Mutating a minibinder against a glutaredoxin domain

The target is a glutaredoxin domain-containing protein from Gammaproteobacteria: MFRKFLLIVAAGAIFQYWGDIKQFINPPPDFSQDHDGKVILYATAWCGYCAKARKLLDDHNIDYYEYDIEKSVEGHEQYKALGGRGVPVLLIKGQVIKGYSREKMLALIQ

The starting binder has 82 residues: DLIYLFFEMIERRRRMRQEFEEMMRREFRERMRRNGDDDDAGYIEFTPEQMQMLEMMFQQDILIGKIFKLFFLLFLFFFLYQ

Predicted structure:
């Protein structure tokens, strides 16, 4: 009797955490393909150079996807996989740009 | 008591995150002062210790979220079962 009850409770707990478990075990492998080849910005809310990067992209009307590496599980894992050691980090046309660089970013987005 | 300990954990996490962010903002301001305002390039690199703190805070955020989901499910279970 108690074993069947424990199995029901265990099944409920697994069902509740299933979304978290899948995302942790199988992170997305292709970062730019998930976003149709768009520029990807890995940033934080408090980063001054991240704000400069956002402004540059906005000024040139570049469509980009932004991850907050402190809040997004997917973004945090992609950031580490790209070798991120600071902020911001950008993925532009398959190239990893570590930091805000007007020259490098304009060369890649044009 | 259990609820109190949970809120204490949330408050400690919030303080640790605020302290980390303040430390990083101070480093950014100090680098801007030393190097001048170079609008063309900039990168704030984390030390290995800072990277470890960032990872620890991230794992704590995940844990807190799971605990909230557990409390919500227990509440719904008791509410629906009654």
């Amino acid at each position: 009797m108690f074993r069947k009850f424990l199995l029901i409770v265990a099944a409920g707990a697994i069902f509740q955490y299933w979304g978290d478990i899948k995302q942790f075990i199988n992170p997305p492998p292709d970062f730019s393909q998930d976003h149709d080849g768009k520029v990807i910005l890995y940033a934080t809310a408090w980063c001054g150079y991240c704000a400069k990067a956002r402004k540059l992209l906005d000024d040139h009307n570049i469509d980009y996807y932004e991850y907050d590496i402190e809040k997004s599980v997917e973004g945090h894992e992609q950031y580490k996989a790209l070798g991120g050691r600071g902020v911001p980090v950008l993925l532009i046309k398959g190239q990893v740009i570590k930091g805000y660089s007007r020259e490098k970013m304009l060369a890649l987005i044009q | 008591d259990l609820i109190y300990l949970f809120f204490e954990m949330i408050e400690r996490r919030r303080r640790m995150r605020q302290e980390f962010e303040e430390m990083m903002r101070r480093e950014f301001r100090e680098r801007m002062r030393r190097n001048g305002d170079d609008d063309d390039a900039g990168y704030i690199e984390f030390t290995p210790e800072q990277m470890q703190m960032l990872e620890m805070m991230f794992q704590q955020d995940i844990l807190i979220g799971k605990i909230f989901k557990l409390f919500f499910l227990l509440f719904l279970f008791f509410f629906l079962y009654q």

The binder meets the target with two helices and the loop between them. The first helix lies against target Trp46 and Tyr49, the loop runs along target Arg85 to Val87 and Lys98 to Arg102, and the second helix faces target Glu70 to Lys80. All structures and binding effects here are computed, not measured, and may be mistaken.

1. A41M and D61W replace residues that only graze the target, near its Ser101 and Glu70 respectively. Predicted binding improves, and both are kept. Met41 packs on target Ser101, while Trp61 lies against target Lys71 and hydrogen-bonds to its backbone. Both longer side chains probably bury surface previously out of reach.

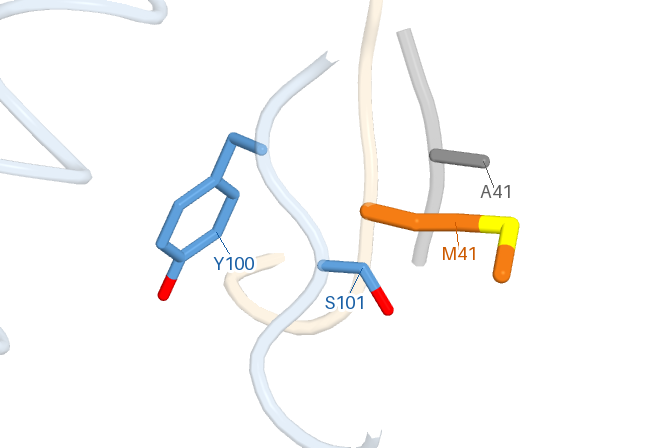
A41M beside target Tyr100 and Ser101, with the old side chain gray, the new one orange and target residues blue. Only one of the repeated predictions is pictured each time, with dashes for its possible hydrogen bonds; the discussion ignores those that don't recur across predictions.

2. R17Y replaces the arginine paired with target Glu70, and M24L changes a contact with target Trp46. The variant is predicted to fall far short of the best design so far. Tyr17 reaches Glu70's backbone but cannot pair with its charge. The pose shifts and binder Phe20 and Glu21 leave Trp46, which may add to the cost.

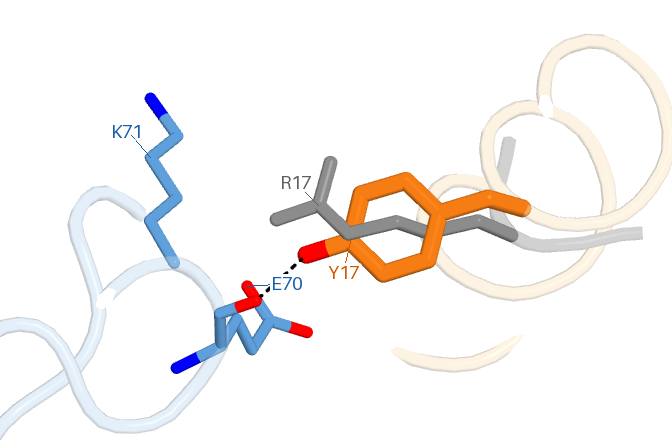
R17Y with target Glu70 and Lys71.

3. F58P removes a ring resting on target Glu70, Ser72, Val73 and His76; L73V alters a marginal contact with target Gln16. The variant loses much of its predicted affinity, and no reliable pose emerges. Proline is the likelier culprit, as it sacrifices the ring and disrupts helical hydrogen bonding.

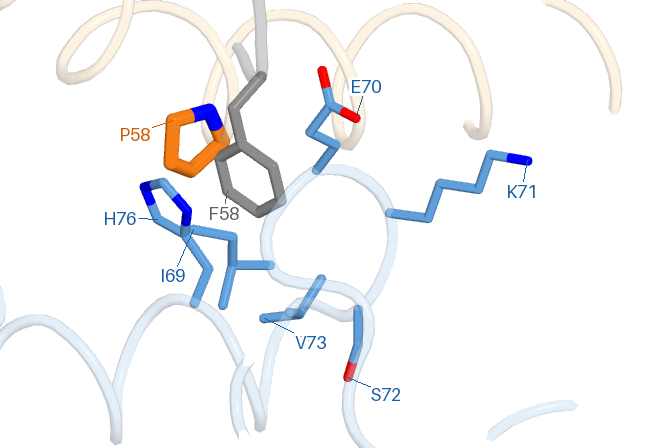
F58P with target Glu70, Ser72, Val73 and His76.

4. D39F and D40E change loop aspartates that make backbone hydrogen bonds with target Tyr100 and Arg102. Modelled binding is weaker afterwards. Glu40 keeps its bond, but Phe39 hardly engages, and binder Arg17 loses its salt bridge. An aromatic ring may be a poor exchange for an acid near target Lys52.

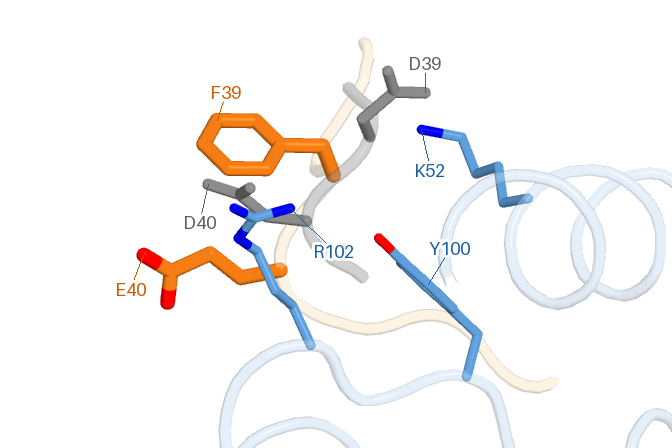
D39F and D40E with target Lys52, Tyr100 and Arg102.

5. D40Y changes the residue bonded to target Arg102's backbone, and K69W one that packs on target Phe15. The pair reduces predicted affinity. Both rings merely brush the target and the Arg102 bond is gone, so the added bulk apparently buys little.

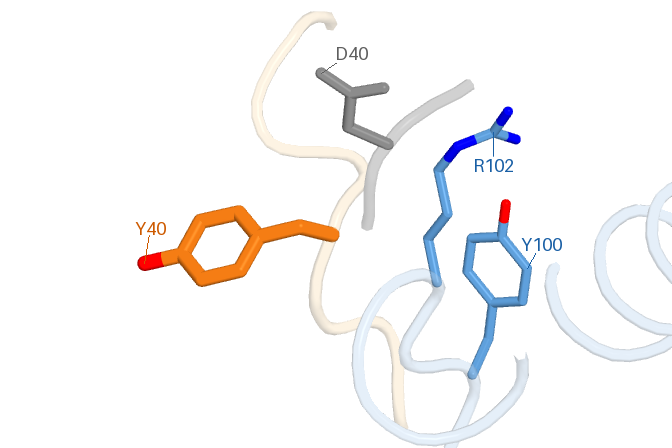
D40Y with target Tyr100 and Arg102.

6. I44L changes a residue packed on target Tyr49 and backbone-bonded to Val87, P48G one without steady contact, and L54F one touching target Glu70. The computed effect is positive, and all three are carried forward. Leu44 preserves both interactions, while Phe54 spreads across target Thr44, Ile69, Glu70 and His76. Filling that hollow is a plausible explanation, though no variant isolates it.

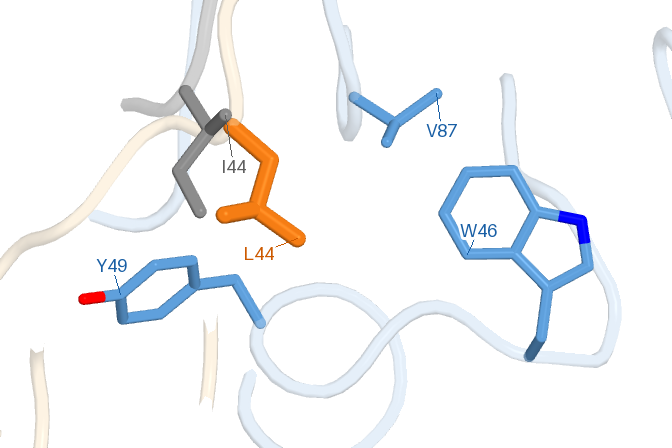
I44L with target Trp46, Tyr49 and Val87.

7. F46Y adds a hydroxyl to the ring lodged among target Trp46 and Arg85 to Val87. F58I removes the ring on target Val73 and His76, and F68E lies outside the interface. Predicted binding weakens sharply, with no dependable pose. The hydroxyl may not fit, and β-branched isoleucine may cover too little.

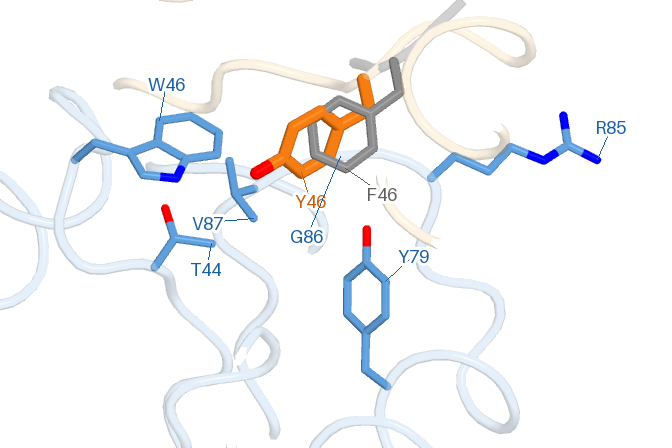
F46Y with target Trp46, Arg85, Gly86 and Val87.

8. F20Y alters a contact with target Trp46, and F54Q the ring against target Ile69 and His76; K69R and Q82W change residues with little or no contact. The variant performs far worse in the prediction and cannot be placed with confidence. Glutamine is probably a poor substitute for Phe54's broad nonpolar face.

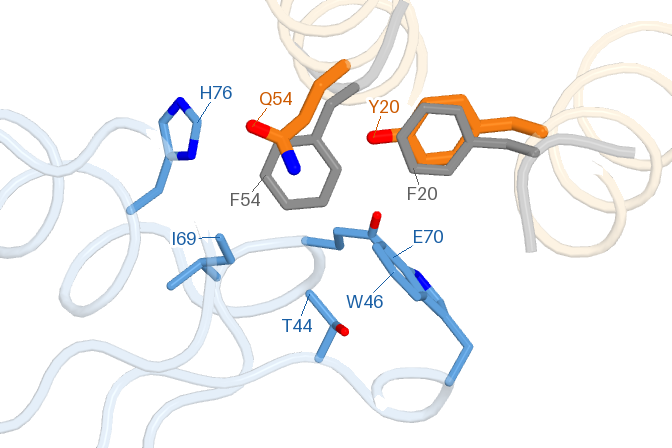
F54Q and F20Y with target Thr44, Trp46, Ile69, Glu70 and His76.

9. E45I and F46Q change neighbours that both pack on target Arg85, with Phe46 also reaching Trp46, Gly86 and Val87. Predicted affinity drops steeply, leaving no credible pose. Losing an acid beside the arginine and putting an amide in the ring's place could both contribute.

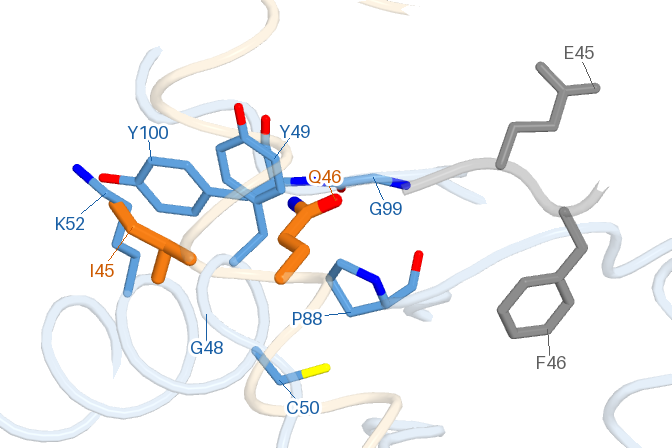
E45I and F46Q, shown with target Gly48, Tyr49, Pro88 and Tyr100.

10. R17S shortens an arginine that here only skims target Glu70, D40W changes the partner of target Arg102, and F54N removes the ring on target Ile69 and His76. Binding is expected to be much weaker, and the pose is unresolved. As in variant 8, a polar residue at 54 is one suspect.

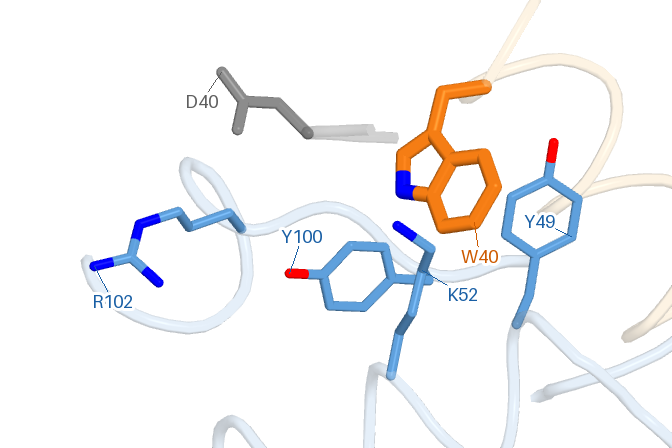
D40W with target Tyr49, Lys52, Tyr100 and Arg102.

11. F28Y modifies a ring on target Gly48 and Tyr49. It comes with Q60M, I62V and F77H, of which only the old Ile62 even grazes the target, at Val73. Together they boost predicted affinity and are retained. Tyr28 keeps the same partners and nothing new forms, so the contacts do not explain the gain.

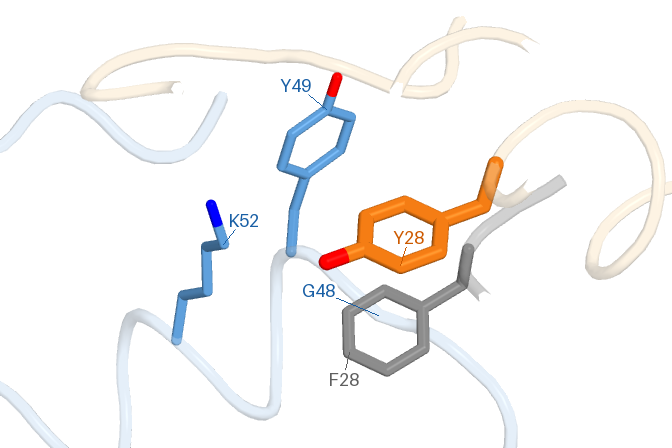
F28Y with target Gly48, Tyr49 and Lys52.

12. Y28L and F58Y change the rings on target Tyr49 and on Glu70, Ser72, Val73 and His76. M51F replaces a glancing contact near target Tyr79, and K66L a residue with no steady contact. The computed effect is strongly negative. Leu28 keeps its partners and Phe51 gains target Arg85, but Tyr58 holds only Val73 and His76, and binder Phe54 leaves target Thr44. The second helix seems less well seated.

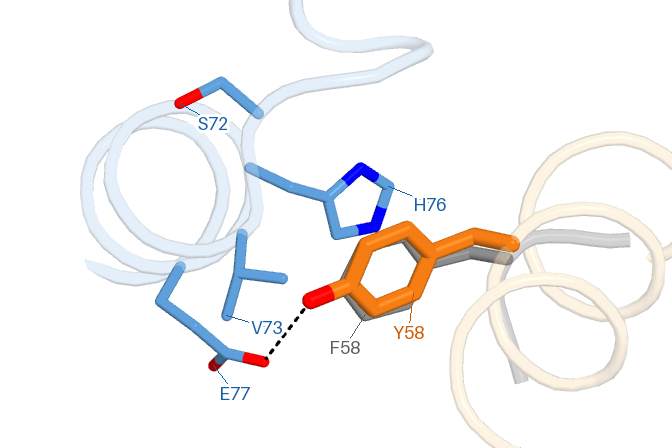
F58Y with target Ser72, Val73, His76 and Glu77.

13. R17H, R25L, M41L and F58L alter contacts with target Glu70, Trp46, Ser101 and the Val73 patch, respectively. Modelled binding is greatly weakened. His17 trades the salt bridge for a hydrogen bond, Leu25 and Leu41 largely lose touch, and Leu58 covers less. With the loop's bond to target Arg102 also gone, the losses probably accumulate.

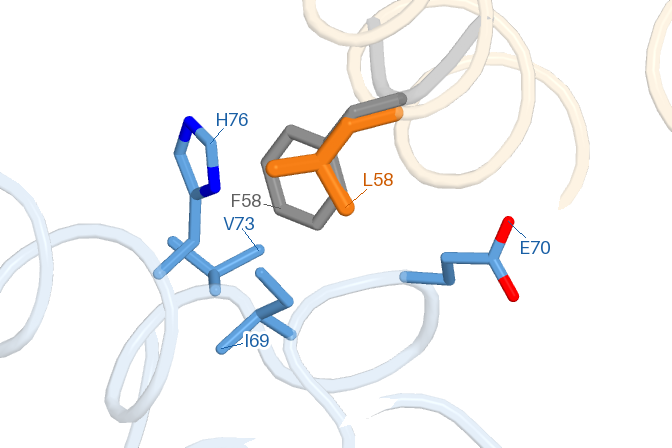
F58L with target Ile69, Glu70, Val73 and His76.

14. D39E lengthens a residue now hydrogen-bonded to target Tyr49 and Lys52. F46H changes the ring beside target Trp46, and E55V removes the acid bonded to target His76 and Lys80. The variant is predicted to underperform badly, with no trustworthy pose. Histidine may be too polar at 46, and valine cannot make Glu55's bonds.

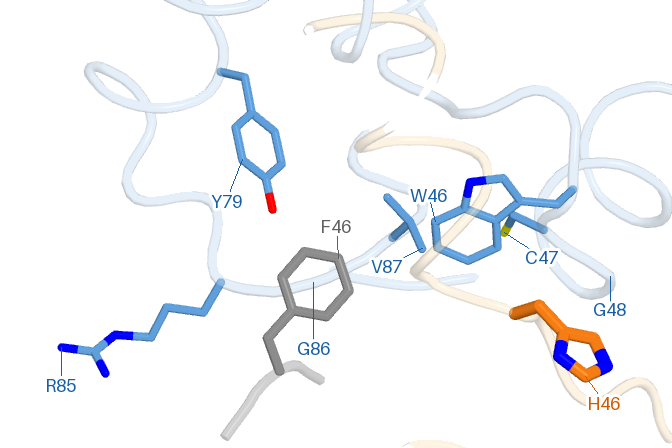
F46H with target Trp46, Arg85, Gly86 and Val87.

15. R17K changes the partner of target Glu70, while Y28A and L44F replace two residues packed on target Tyr49. Predicted affinity falls a long way. Lys17 keeps the salt bridge, but Ala28 loses contact, Phe44 packs on target Trp46 instead, and binder Arg31 also leaves Tyr49. Uncovering that tyrosine is the likely cost.

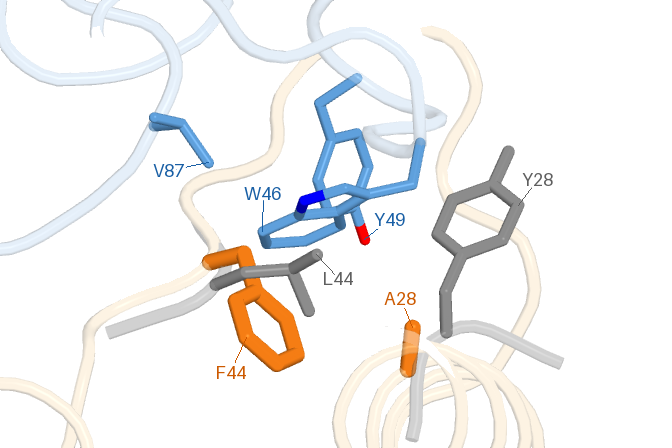
L44F and Y28A with target Trp46, Tyr49 and Val87.

16. E21R, L44V, E45N and F58L change contacts with target Trp46, Tyr49, Arg85 and the Val73 patch, respectively. The modelled binder holds far more weakly and has no settled pose. Three side chains shrink and two acids disappear, so no single cause stands out.

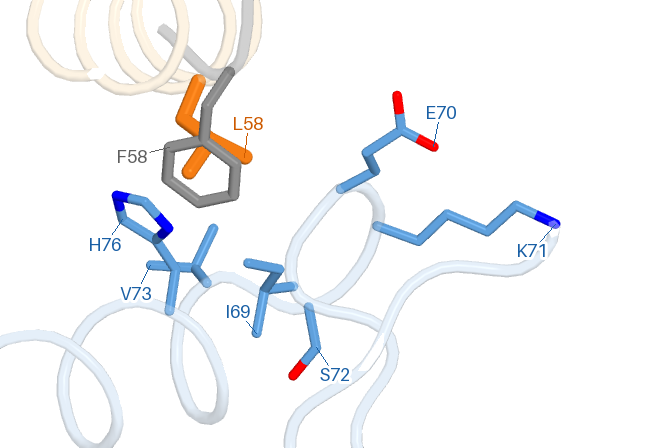
F58L with target Glu70, Ser72, Val73 and His76.

17. E21V replaces an acid packed on target Trp46, and M41E the methionine on target Ser101. The pair strengthens predicted binding, and both are kept. Val21 stays on Trp46, although binder Arg25 leaves it, and Glu41 adds a hydrogen bond to Ser101. That bond may help, as may removing a negative charge near target Glu70.

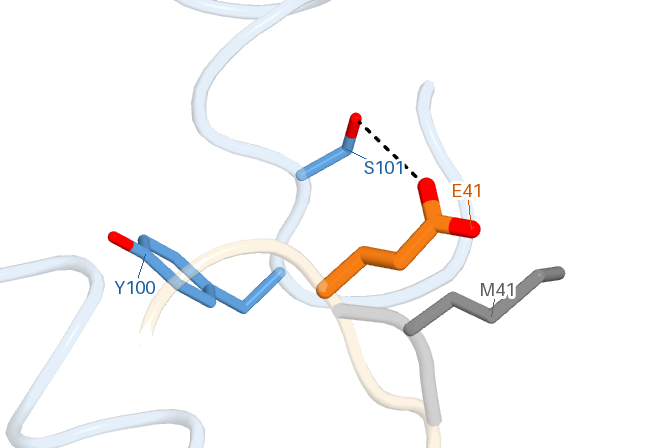
M41E with target Tyr100 and Ser101.

18. F58L removes the ring on target Glu70, Ser72, Val73 and His76, W61Y changes the one bonded to target Lys71, and K69Y has no contact to lose. The predicted effect is negative. Leu58 exchanges Glu70 and Ser72 for Lys71, and Tyr61 still packs but loses the hydrogen bond, either of which could matter. This milder loss suggests that F58L alone does not explain variants 13 and 16.

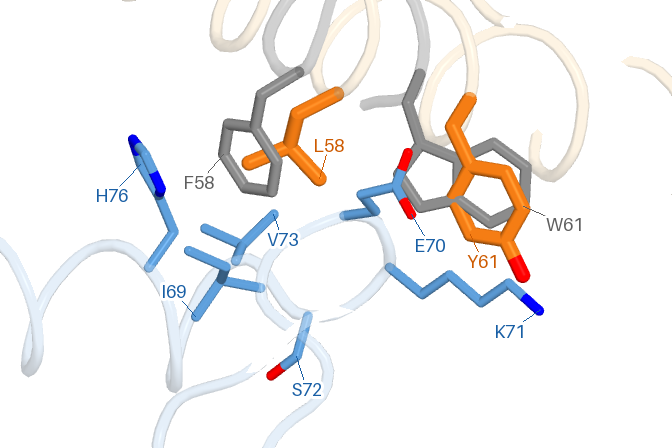
F58L and W61Y with target Glu70, Lys71, Ser72, Val73 and His76.

The best design overall is variant 17, which has a confidently modelled interface and is predicted to bind far better than the start: DLIYLFFEMIERRRRMRQEFVEMMRREYRERMRRNGDDDDEGYLEFTGEQMQMFEMMFQMWVLIGKIFKLFFLLFLHFFLYQ

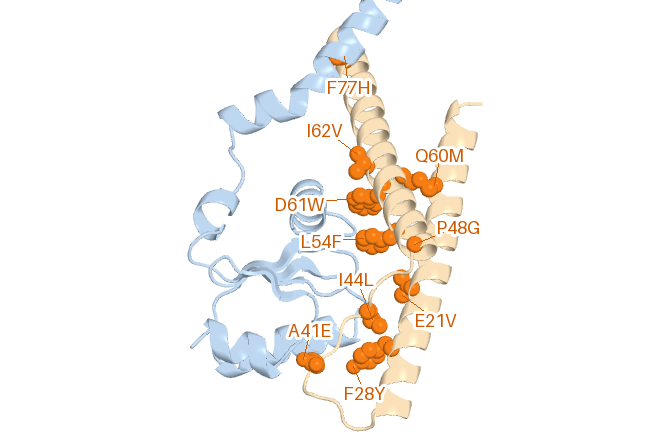
The final complex, with the target pale blue, the binder pale orange and side chains that differ from the start as orange spheres.

The predictions favor a binder that covers this target with aromatic rings: Phe46 between target Trp46 and Arg85 to Val87, Phe54 against target Ile69 and His76, Phe58 over target Val73, and Trp61 on target Lys71. Target Tyr49 is best covered by a ring at binder position 28 and leucine at 44, while binder Phe20, Val21 and Met24 give target Trp46 nonpolar company.

The favored polar contacts pair binder Arg17 with target Glu70, Glu41 with target Ser101, Glu45 with target Arg85, and Glu55 with target His76 and Lys80. Backbone hydrogen bonds from binder positions 40, 42, 44 and 46 fasten the loop. The models argue against polar or smaller replacements for the three central phenylalanines, aromatics at 39 or 40, and stripping the cover from target Tyr49. Because mutations always came in groups, each single preference remains an inference.